# A minibinder against a Phycisphaerales DUF503 domain-containing protein

Target sequence: MFIGVLQFELVVPGSRSLKDKRRVVKSVKDRLHREHMVSVAEVEALEHHRLAVMGLACVSNSTTHINSVLDRITEKLRSLRDARLGDVAREVLHGDHLPHAAETPGEAPEPLWTEDERRAEPQDPTA

Starting binder sequence: GFKRLEEYIKKYDPDADFDGLKEDSILDIDVFFFKDDKGKTYALTVLAYKDKDGKTRLVVFIFLVDGDNLTLVKAVELR

Backbone model:
């Protein structure tokens, strides 16, 4: 299994407040979670009202699949209408001790995590 | 919000590589759960925190989830 990483900047030129910026960031996070199996966090500039620095990770048994997912994410970020994509950096990490992912995601048990943690649950492939 | 996961991170005392990591130093966190081909559940965690020197650090963790227990499988600091 490999880990794909994307670090990127979002510029929100129409934002007039931290609340405006956070609304745009939340919208981007929600869109990414709907379309991709990723973990994503704001990592710098949290108090800046027009800039968000983001970190994202995904996993796959295939580096080709990781690069395809990161390419699709980058293209989606370039097409945003309420934010502009700034600098982007990607990395693919190898690990000899990492597990092999299931080809068909199994049903996860009911998690004990909060709502934010729960959105990262294994997804039903037929949904 | 992330009390259960944060408790497991705090219980795990990472060596000097993650100096200053604690619940009140966490800036943002997100978790994605996935399964391996043997049916074991893992948590892919992206975590940003502020270390004791005020520097922001970004870490990716993979935890094995076994009931209420977390076992650290991989940790990578980015940058």
């Amino acid at each position: 299994m490999f880990i794909g990483v994307l670090q990127f900047e979002l510029v929100v030129p129409g934002s007039r407040s931290l609340k405006d910026k956070r609304r745009v960031v939340k919208s981007v996070k929600d869109r990414l979670h709907r379309e991709h199996m990723v973990s994503v966090a704001e990592v710098e500039a949290l108090e800046h009202h027009r800039l968000a620095v983001m970190g994202l990770a995904c996993v796959s048994n295939s580096t080709t699949h990781i690069n395809s997912v990161l390419d699709r994410i980058t293209e989606k970020l370039r097409s945003l209408r309420d934010a502009r994509l700034g600098d982007v950096a990607r990395e693919v990490l190898h690990g000899d001790h990492l597990p092999h992912a299931a080809e068909t995601p199994g049903e996860a048990p009911e998690p004990l995590w909060t709502e934010d943690e729960r959105r990262a649950e294994p997804q039903d492939p037929t949904a | 919000g992330f009390k259960r996961l944060e408790e497991y991170i705090k219980k795990y005392d990472p060596d000097a590589d993650f100096d200053g990591l604690k619940e009140d130093s966490i800036l943002d966190i997100d978790v994605f759960f996935f399964k391996d081909d043997k049916g074991k559940t893992y948590a892919l965690t992206v975590l940003a925190y502020k270390d004791k020197d005020g520097k922001t650090r970004l870490v990716v963790f993979i935890f094995l989830v076994d009931g209420d227990n977390l076992t650290l499988v991989k940790a990578v600091e980015l940058r």

The site on this DUF503 protein comprised a sheet (including V5, Q7, S39 to E44 and A57 to V59), a helix bearing K29 and H33, and a long C-terminal segment. The 79-residue binder met it mainly through its strands. All structures and binding outcomes here were computational predictions, and none was measured. Each mutant was built on and compared with the working design, the best one up to that point.

## Along the binder's first strand

D28V/L58H/I62W caused a large decrease in predicted affinity. Binder D28 had formed a salt bridge with target K29 and a hydrogen bond to the E42 backbone, both beyond valine's reach as a nonpolar side chain. Binder L58 had rested on target Q7 and V43, and I62 on target I3 and L98. The mutant could not be placed reliably, leaving its contacts unknown.

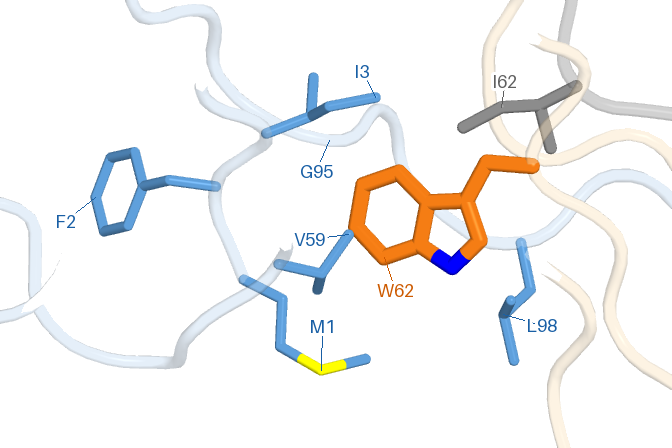
Binder I62W near target I3, V59 and L98, with the old side chain gray, the new one orange and target residues blue. Here and below, any dashes link polar atoms that lie close in one sampled model; the discussion ignores those that don't recur across predictions.

F2Q/V31Y/K74Q left predicted affinity about level. Binder position 2 lost its contact with target E117, while Y31 reached target W113 and R118, which valine had not. Binder Q74 exchanged packing on target L98 for hydrogen bonds to the H94 and D96 backbones. Gains and losses may have cancelled in the shifted pose.

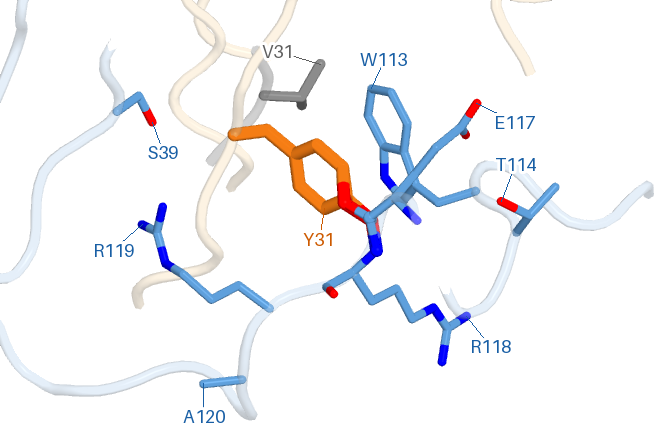
Binder V31Y with target W113, E117 and R118.

V31I/F33Y/K35T/T56V came out behind in the prediction. Binder I31 gained target L112 and W113, Y33 traded target A120 and E121 for G106, A108 and P109, and V56 added target V43. Binder T35 kept its main-chain bond to target A102. Although binder L70 lost target W113, the contacts offered no clear explanation.

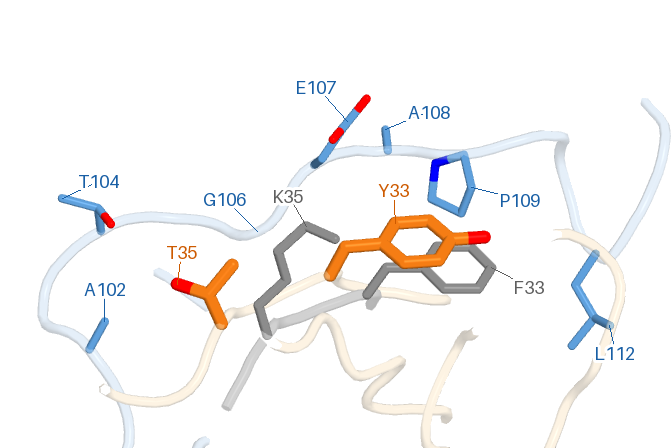
Binder F33Y/K35T beside target A102, G106, A108 and P109.

With D30Y/V31L/L70M, predicted affinity fell sharply. Binder D30 had hydrogen-bonded to target H33 and the V40 backbone; tyrosine lay against H33 but made neither bond. The binder moved, and its L27 and D28 lost contacts with target L46, A41 and E42. Packing of binder L31 and M70 on target W113 apparently did not compensate.

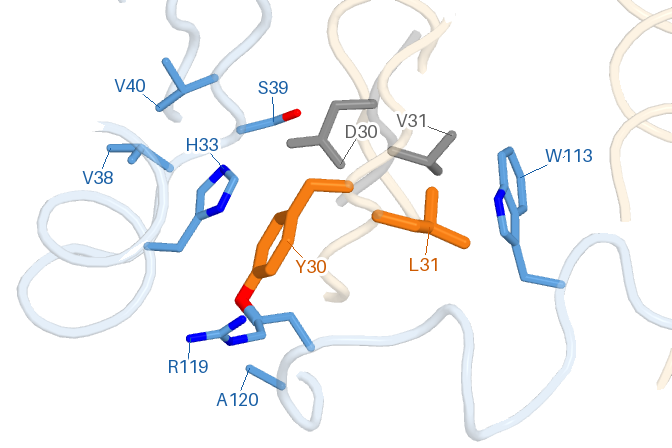
Binder D30Y/V31L with target H33, S39, V40 and W113.

R4G/D30M/F34V also finished far behind in the prediction. Methionine removed the binder carboxylate that had bonded to target H33 and V40, and valine replaced the ring that had covered target M1 and V59. Binder R4 had only grazed the target, though glycine can weaken a helix. No dependable pose emerged to separate these possibilities.

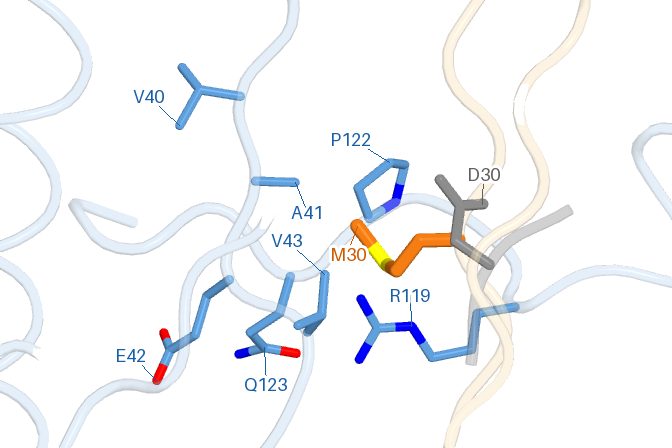
Binder D30M near target V40, A41 and E42.

R4A/D30S/Y42F/L78W lowered predicted affinity greatly. Binder S30 preserved the aspartate's hydrogen bonds, and W78 extended from target V5 to Q7 and E91. However, binder F42 no longer touched target P99, and binder residues 35 to 37 lost their hold on target P99, H100 and A102. Release of that loop may have outweighed the new packing.

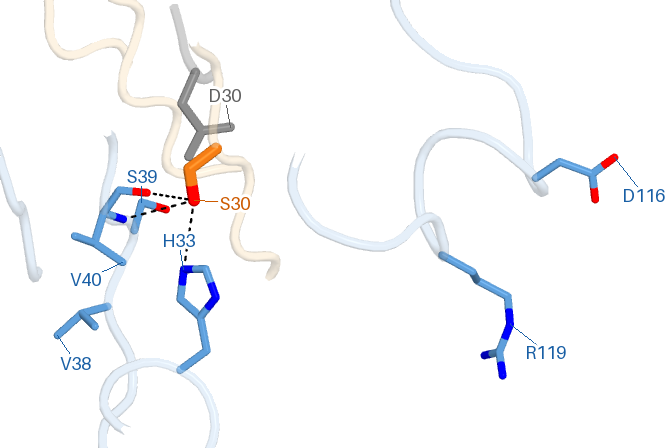
Binder D30S with target H33, S39 and V40.

For L27M/D28E/L70D, the predicted decrease was again large. Binder E28 kept the salt bridge to target K29 but lost the bond to the E42 backbone, suggesting that length mattered as well as charge. Binder M27 left target L46, and D70 bonded to the target L112 backbone. The target's P99 to A102 loop again disengaged as the pose shifted.

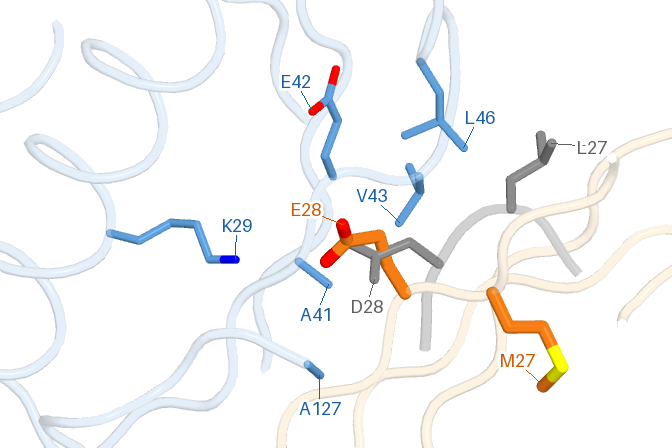
Binder D28E/L27M with target K29, E42 and L46.

## The sheet face and its margins

D13V/F32M/L58W increased predicted affinity and became the working design. Binder W58 retained leucine's contacts with target Q7 and V43, added V5 and G55, and hydrogen-bonded to Q7. An indole suits such a patch, combining a broad nonpolar face with an NH donor. Binder M32 added target V38, whereas V13 made no lasting contact. Tryptophan was a plausible contributor, but was not tested alone.

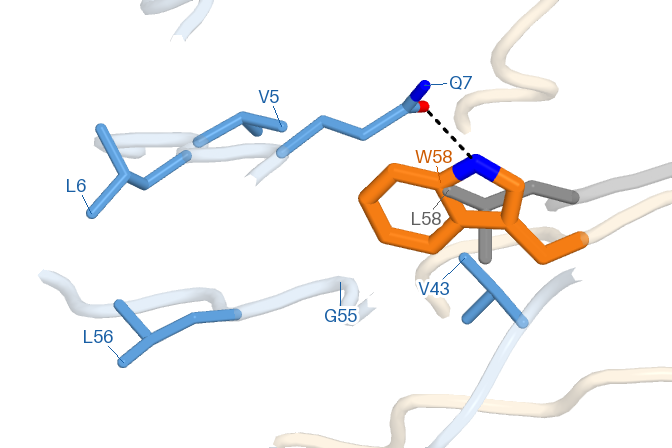
Binder L58W with target V5, Q7, V43 and G55.

Predicted affinity decreased with K3R/F34K/L70Y. Binder K34 reached target M37 and the V59 backbone but gave up the ring's packing on M1 and V59, probably a poor exchange on this nonpolar patch. Binder Y70 lost target L112, and R3 stayed clear of the target. In the altered pose, binder D36 and Y42 also left target P99.

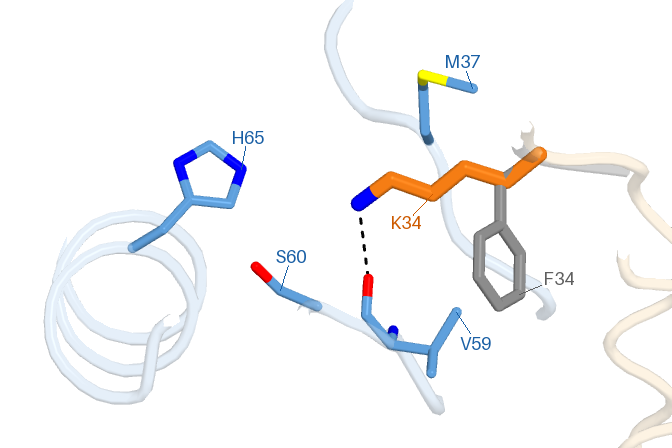
Binder F34K near target M37 and V59, with the old binder overlaid on the new pose.

F2Y/M32A/T56D made little difference to predicted affinity. Binder A32 lost packing on target M37 and V38 but kept its main-chain bond to S39, and binder F34 picked up M37. Binder D56 bonded to the target A45 backbone while approaching the like-charged E47, and Y2 remained marginal. Methionine at binder position 32 thus seemed dispensable in this combination.

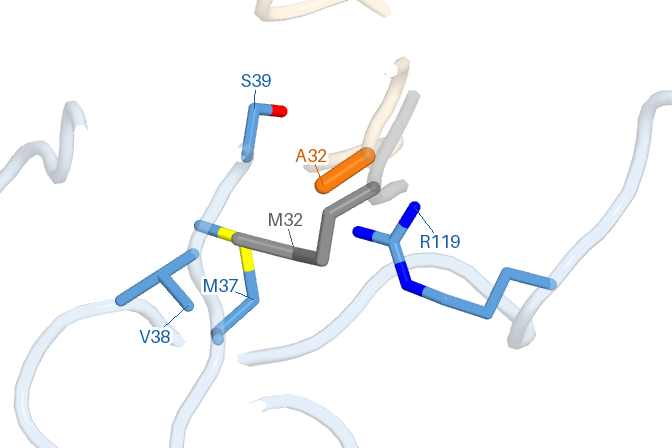
Binder M32A with target M37, V38 and S39.

F2I/I29V/L64T likewise ran roughly even in the prediction. Binder I2 settled against target A120, position 29 still only brushed target A41, and position 64 remained away from the target. These peripheral changes evidently left the main interface intact.

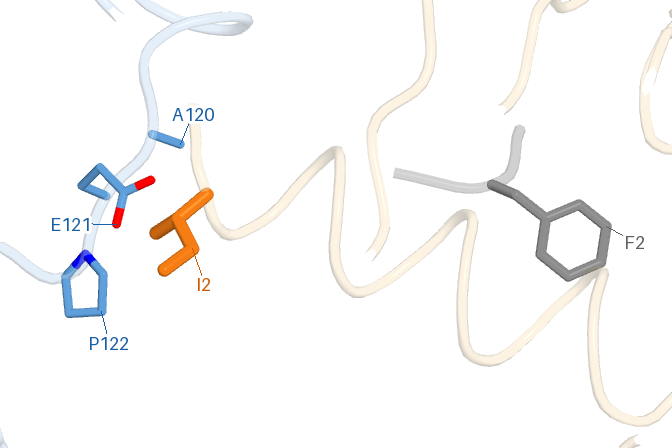
Binder F2I near target A120 and E121, with the old binder overlaid on the new pose.

D28I/D30Q/A48L/T56Y brought a steep drop in predicted affinity. It removed both binder aspartates facing target K29 and H33, and enlarged binder positions 48 and 56 beside target V43. Lost polar bonds or crowding could have been responsible, but the modelled complex was too uncertain to tell.

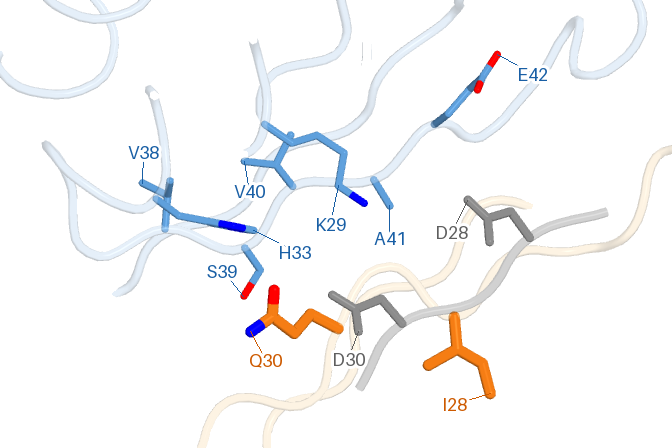
Binder D30Q/D28I with target K29, H33, V40 and E42.

E6R/I29N/L64S/G67A came out far behind in the prediction. None of the replaced residues had touched the target more than lightly, and neither did their replacements. Yet the pose moved, with binder D28 losing target A41 and E42. Polar N29, between the two aspartates, may have unsettled the binder's strand, an indirect effect the contacts could not confirm.

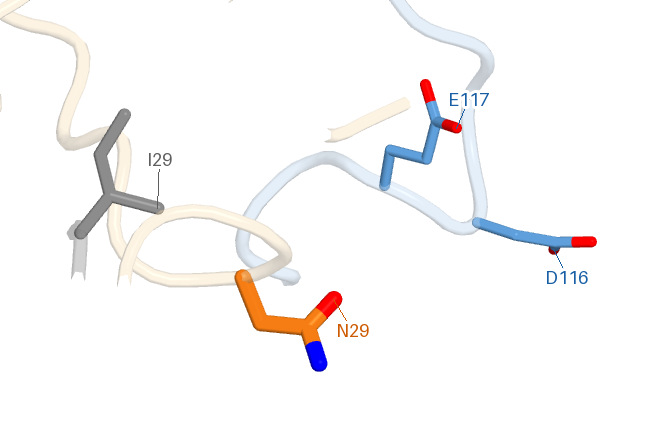
Binder I29N near target D116 and E117, with the old binder overlaid on the new pose.

E7Q/L27F/V73E/E77P came out ahead in the prediction and was carried forward as the working design. Binder F27 kept target L46 and added V43, consistent with a larger ring covering more of this nonpolar edge. Binder E73 still packed on target L98, while binder Q7 and P77 had no persistent contacts. Elsewhere, binder F2, Y8 and K35 gained target R119, W113 and P109, respectively. No single edit could be credited.

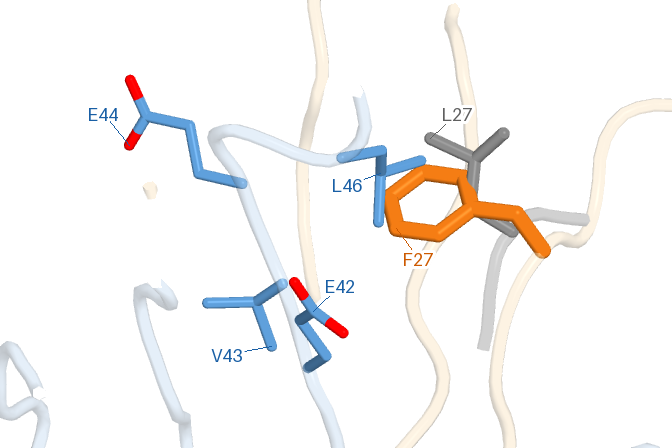
Binder L27F with target V43 and L46.

## The target's C-terminal segment and neighbouring sheet

F33L/F34Y/I62A/E73D reduced predicted affinity. Binder L33 kept target W113 and reached R118 but lost P111 and L112, while Y34 lost target M1. The shorter binder A62 no longer reached target I3 or L98, and D73 also left L98. Thinner nonpolar packing was a likely cause, alongside loss of the bond between binder K35 and target A102.

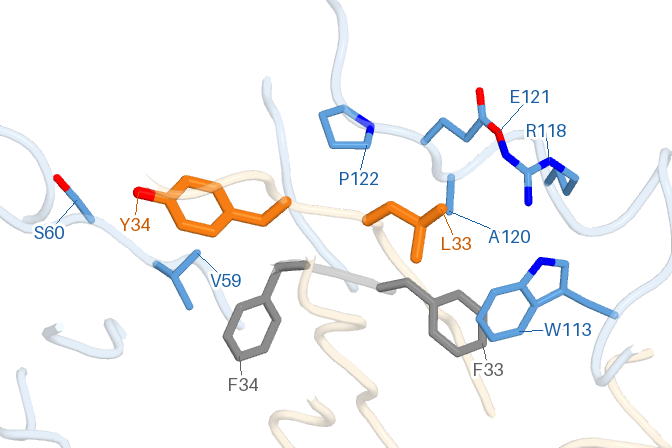
Binder F33L/F34Y with target V59, W113 and R118.

A large predicted decrease followed G1R/D28K/V31I/A48F. The charge reversal at binder position 28 ended the salt bridge with target K29; the lysine paired with target E121 instead and lay near the positive R22. Binder R1 and I31 reached target W113, and F48 added target L46, but binder L5 and Y8 lost W113. The reversed charge plausibly helped displace the binder.

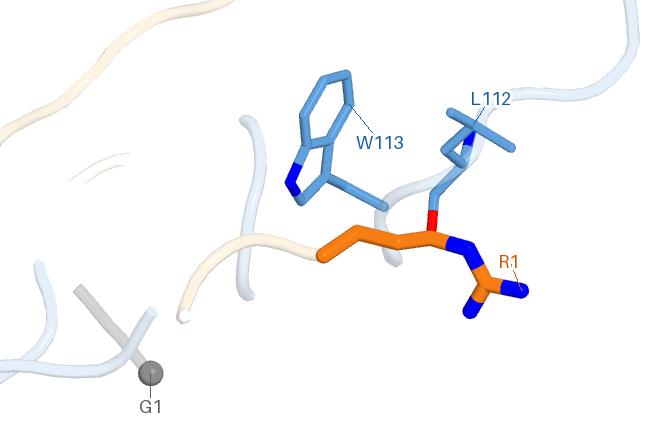
Binder G1R near target L112 and W113, with the old binder overlaid on the new pose.

F2Y/F34W/L44W/L70S fell well behind in the prediction, by a large margin. Binder W44 kept leucine's packing on target A57 to V59 and added hydrogen bonds, while W34 left target M1 for S60 and N61. Binder Y2 bonded to target E117, and S70 remained marginal. The bulky indoles may have forced the accompanying shift, in which binder R4 lost its salt bridge to E117, and L5 and Y8 lost target W113.

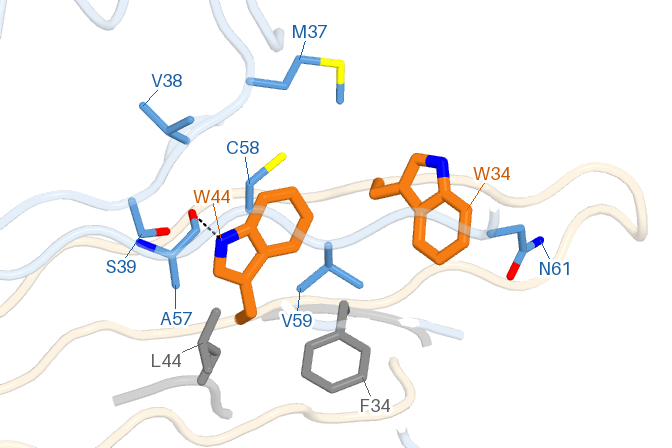
Binder L44W/F34W with target S39, A57, V59 and N61.

A16L/F18Y/A75M decreased predicted affinity. Binder loop positions 16 and 18 stayed away from the target, and M75 only skimmed target L98 and P99. The pose nevertheless shifted, parting binder F2, R4 and Y8 from target R119, E117 and W113. The edited residues' own contacts did not explain this.

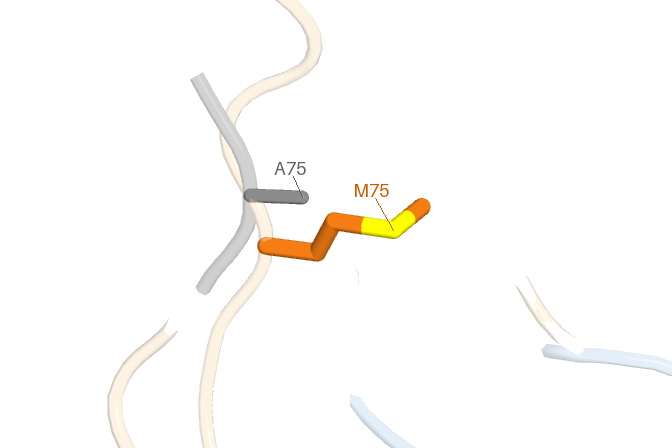
Binder A75M, with the old binder overlaid on the new pose and no target residue close enough to draw.

## The complex and the target's preferences

The best design overall combined D13V/F32M/L58W with E7Q/L27F/V73E/E77P. It came out ahead of the start in the prediction, with a confidently modelled interface.

Final binder sequence: GFKRLEQYIKKYVPDADFDGLKEDSIFDIDVMFFKDDKGKTYALTVLAYKDKDGKTRWVVFIFLVDGDNLTLEKAVPLR

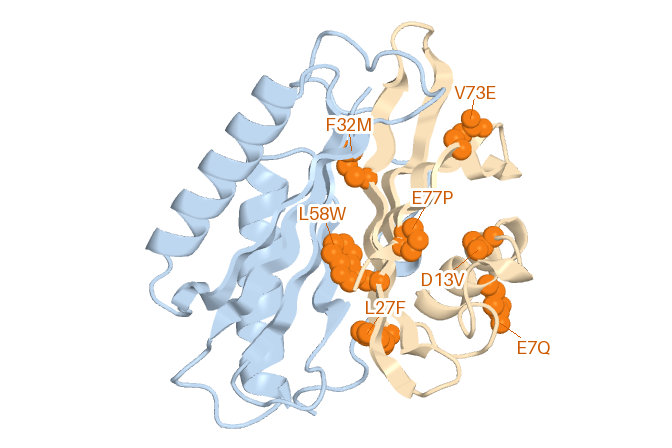
The final complex, with the target pale blue, the binder pale orange and side chains differing from the start as orange spheres.

The predictions favored short, acidic side chains at binder positions 28 and 30, facing target K29, H33 and the exposed backbone of V40 and E42. Every mutant replacing either aspartate fell far behind, although each carried other edits.

On the target's sheet, the favored design placed binder W58 over V5, Q7 and V43, F27 over V43 and L46, and L44 over A57 to V59. Binder F34 covered target M1 and V59, and I62 bridged target I3 and L98; all mutants altering these two fared worse. Along the target's C-terminal segment, the predictions favored binder F33 and Y8 against W113, R4 paired with E117, and main-chain bonds from binder K35 and D37 to A102 and H100. Binder positions 2 and 32 appeared more tolerant.

The predictions argued against removing or reversing the aspartates' charges, shrinking binder position 62, or enlarging position 48 beside target V43. Added local contacts were generally a poor bargain when the binder shifted and released the target's sheet edge or its P99 to A102 loop.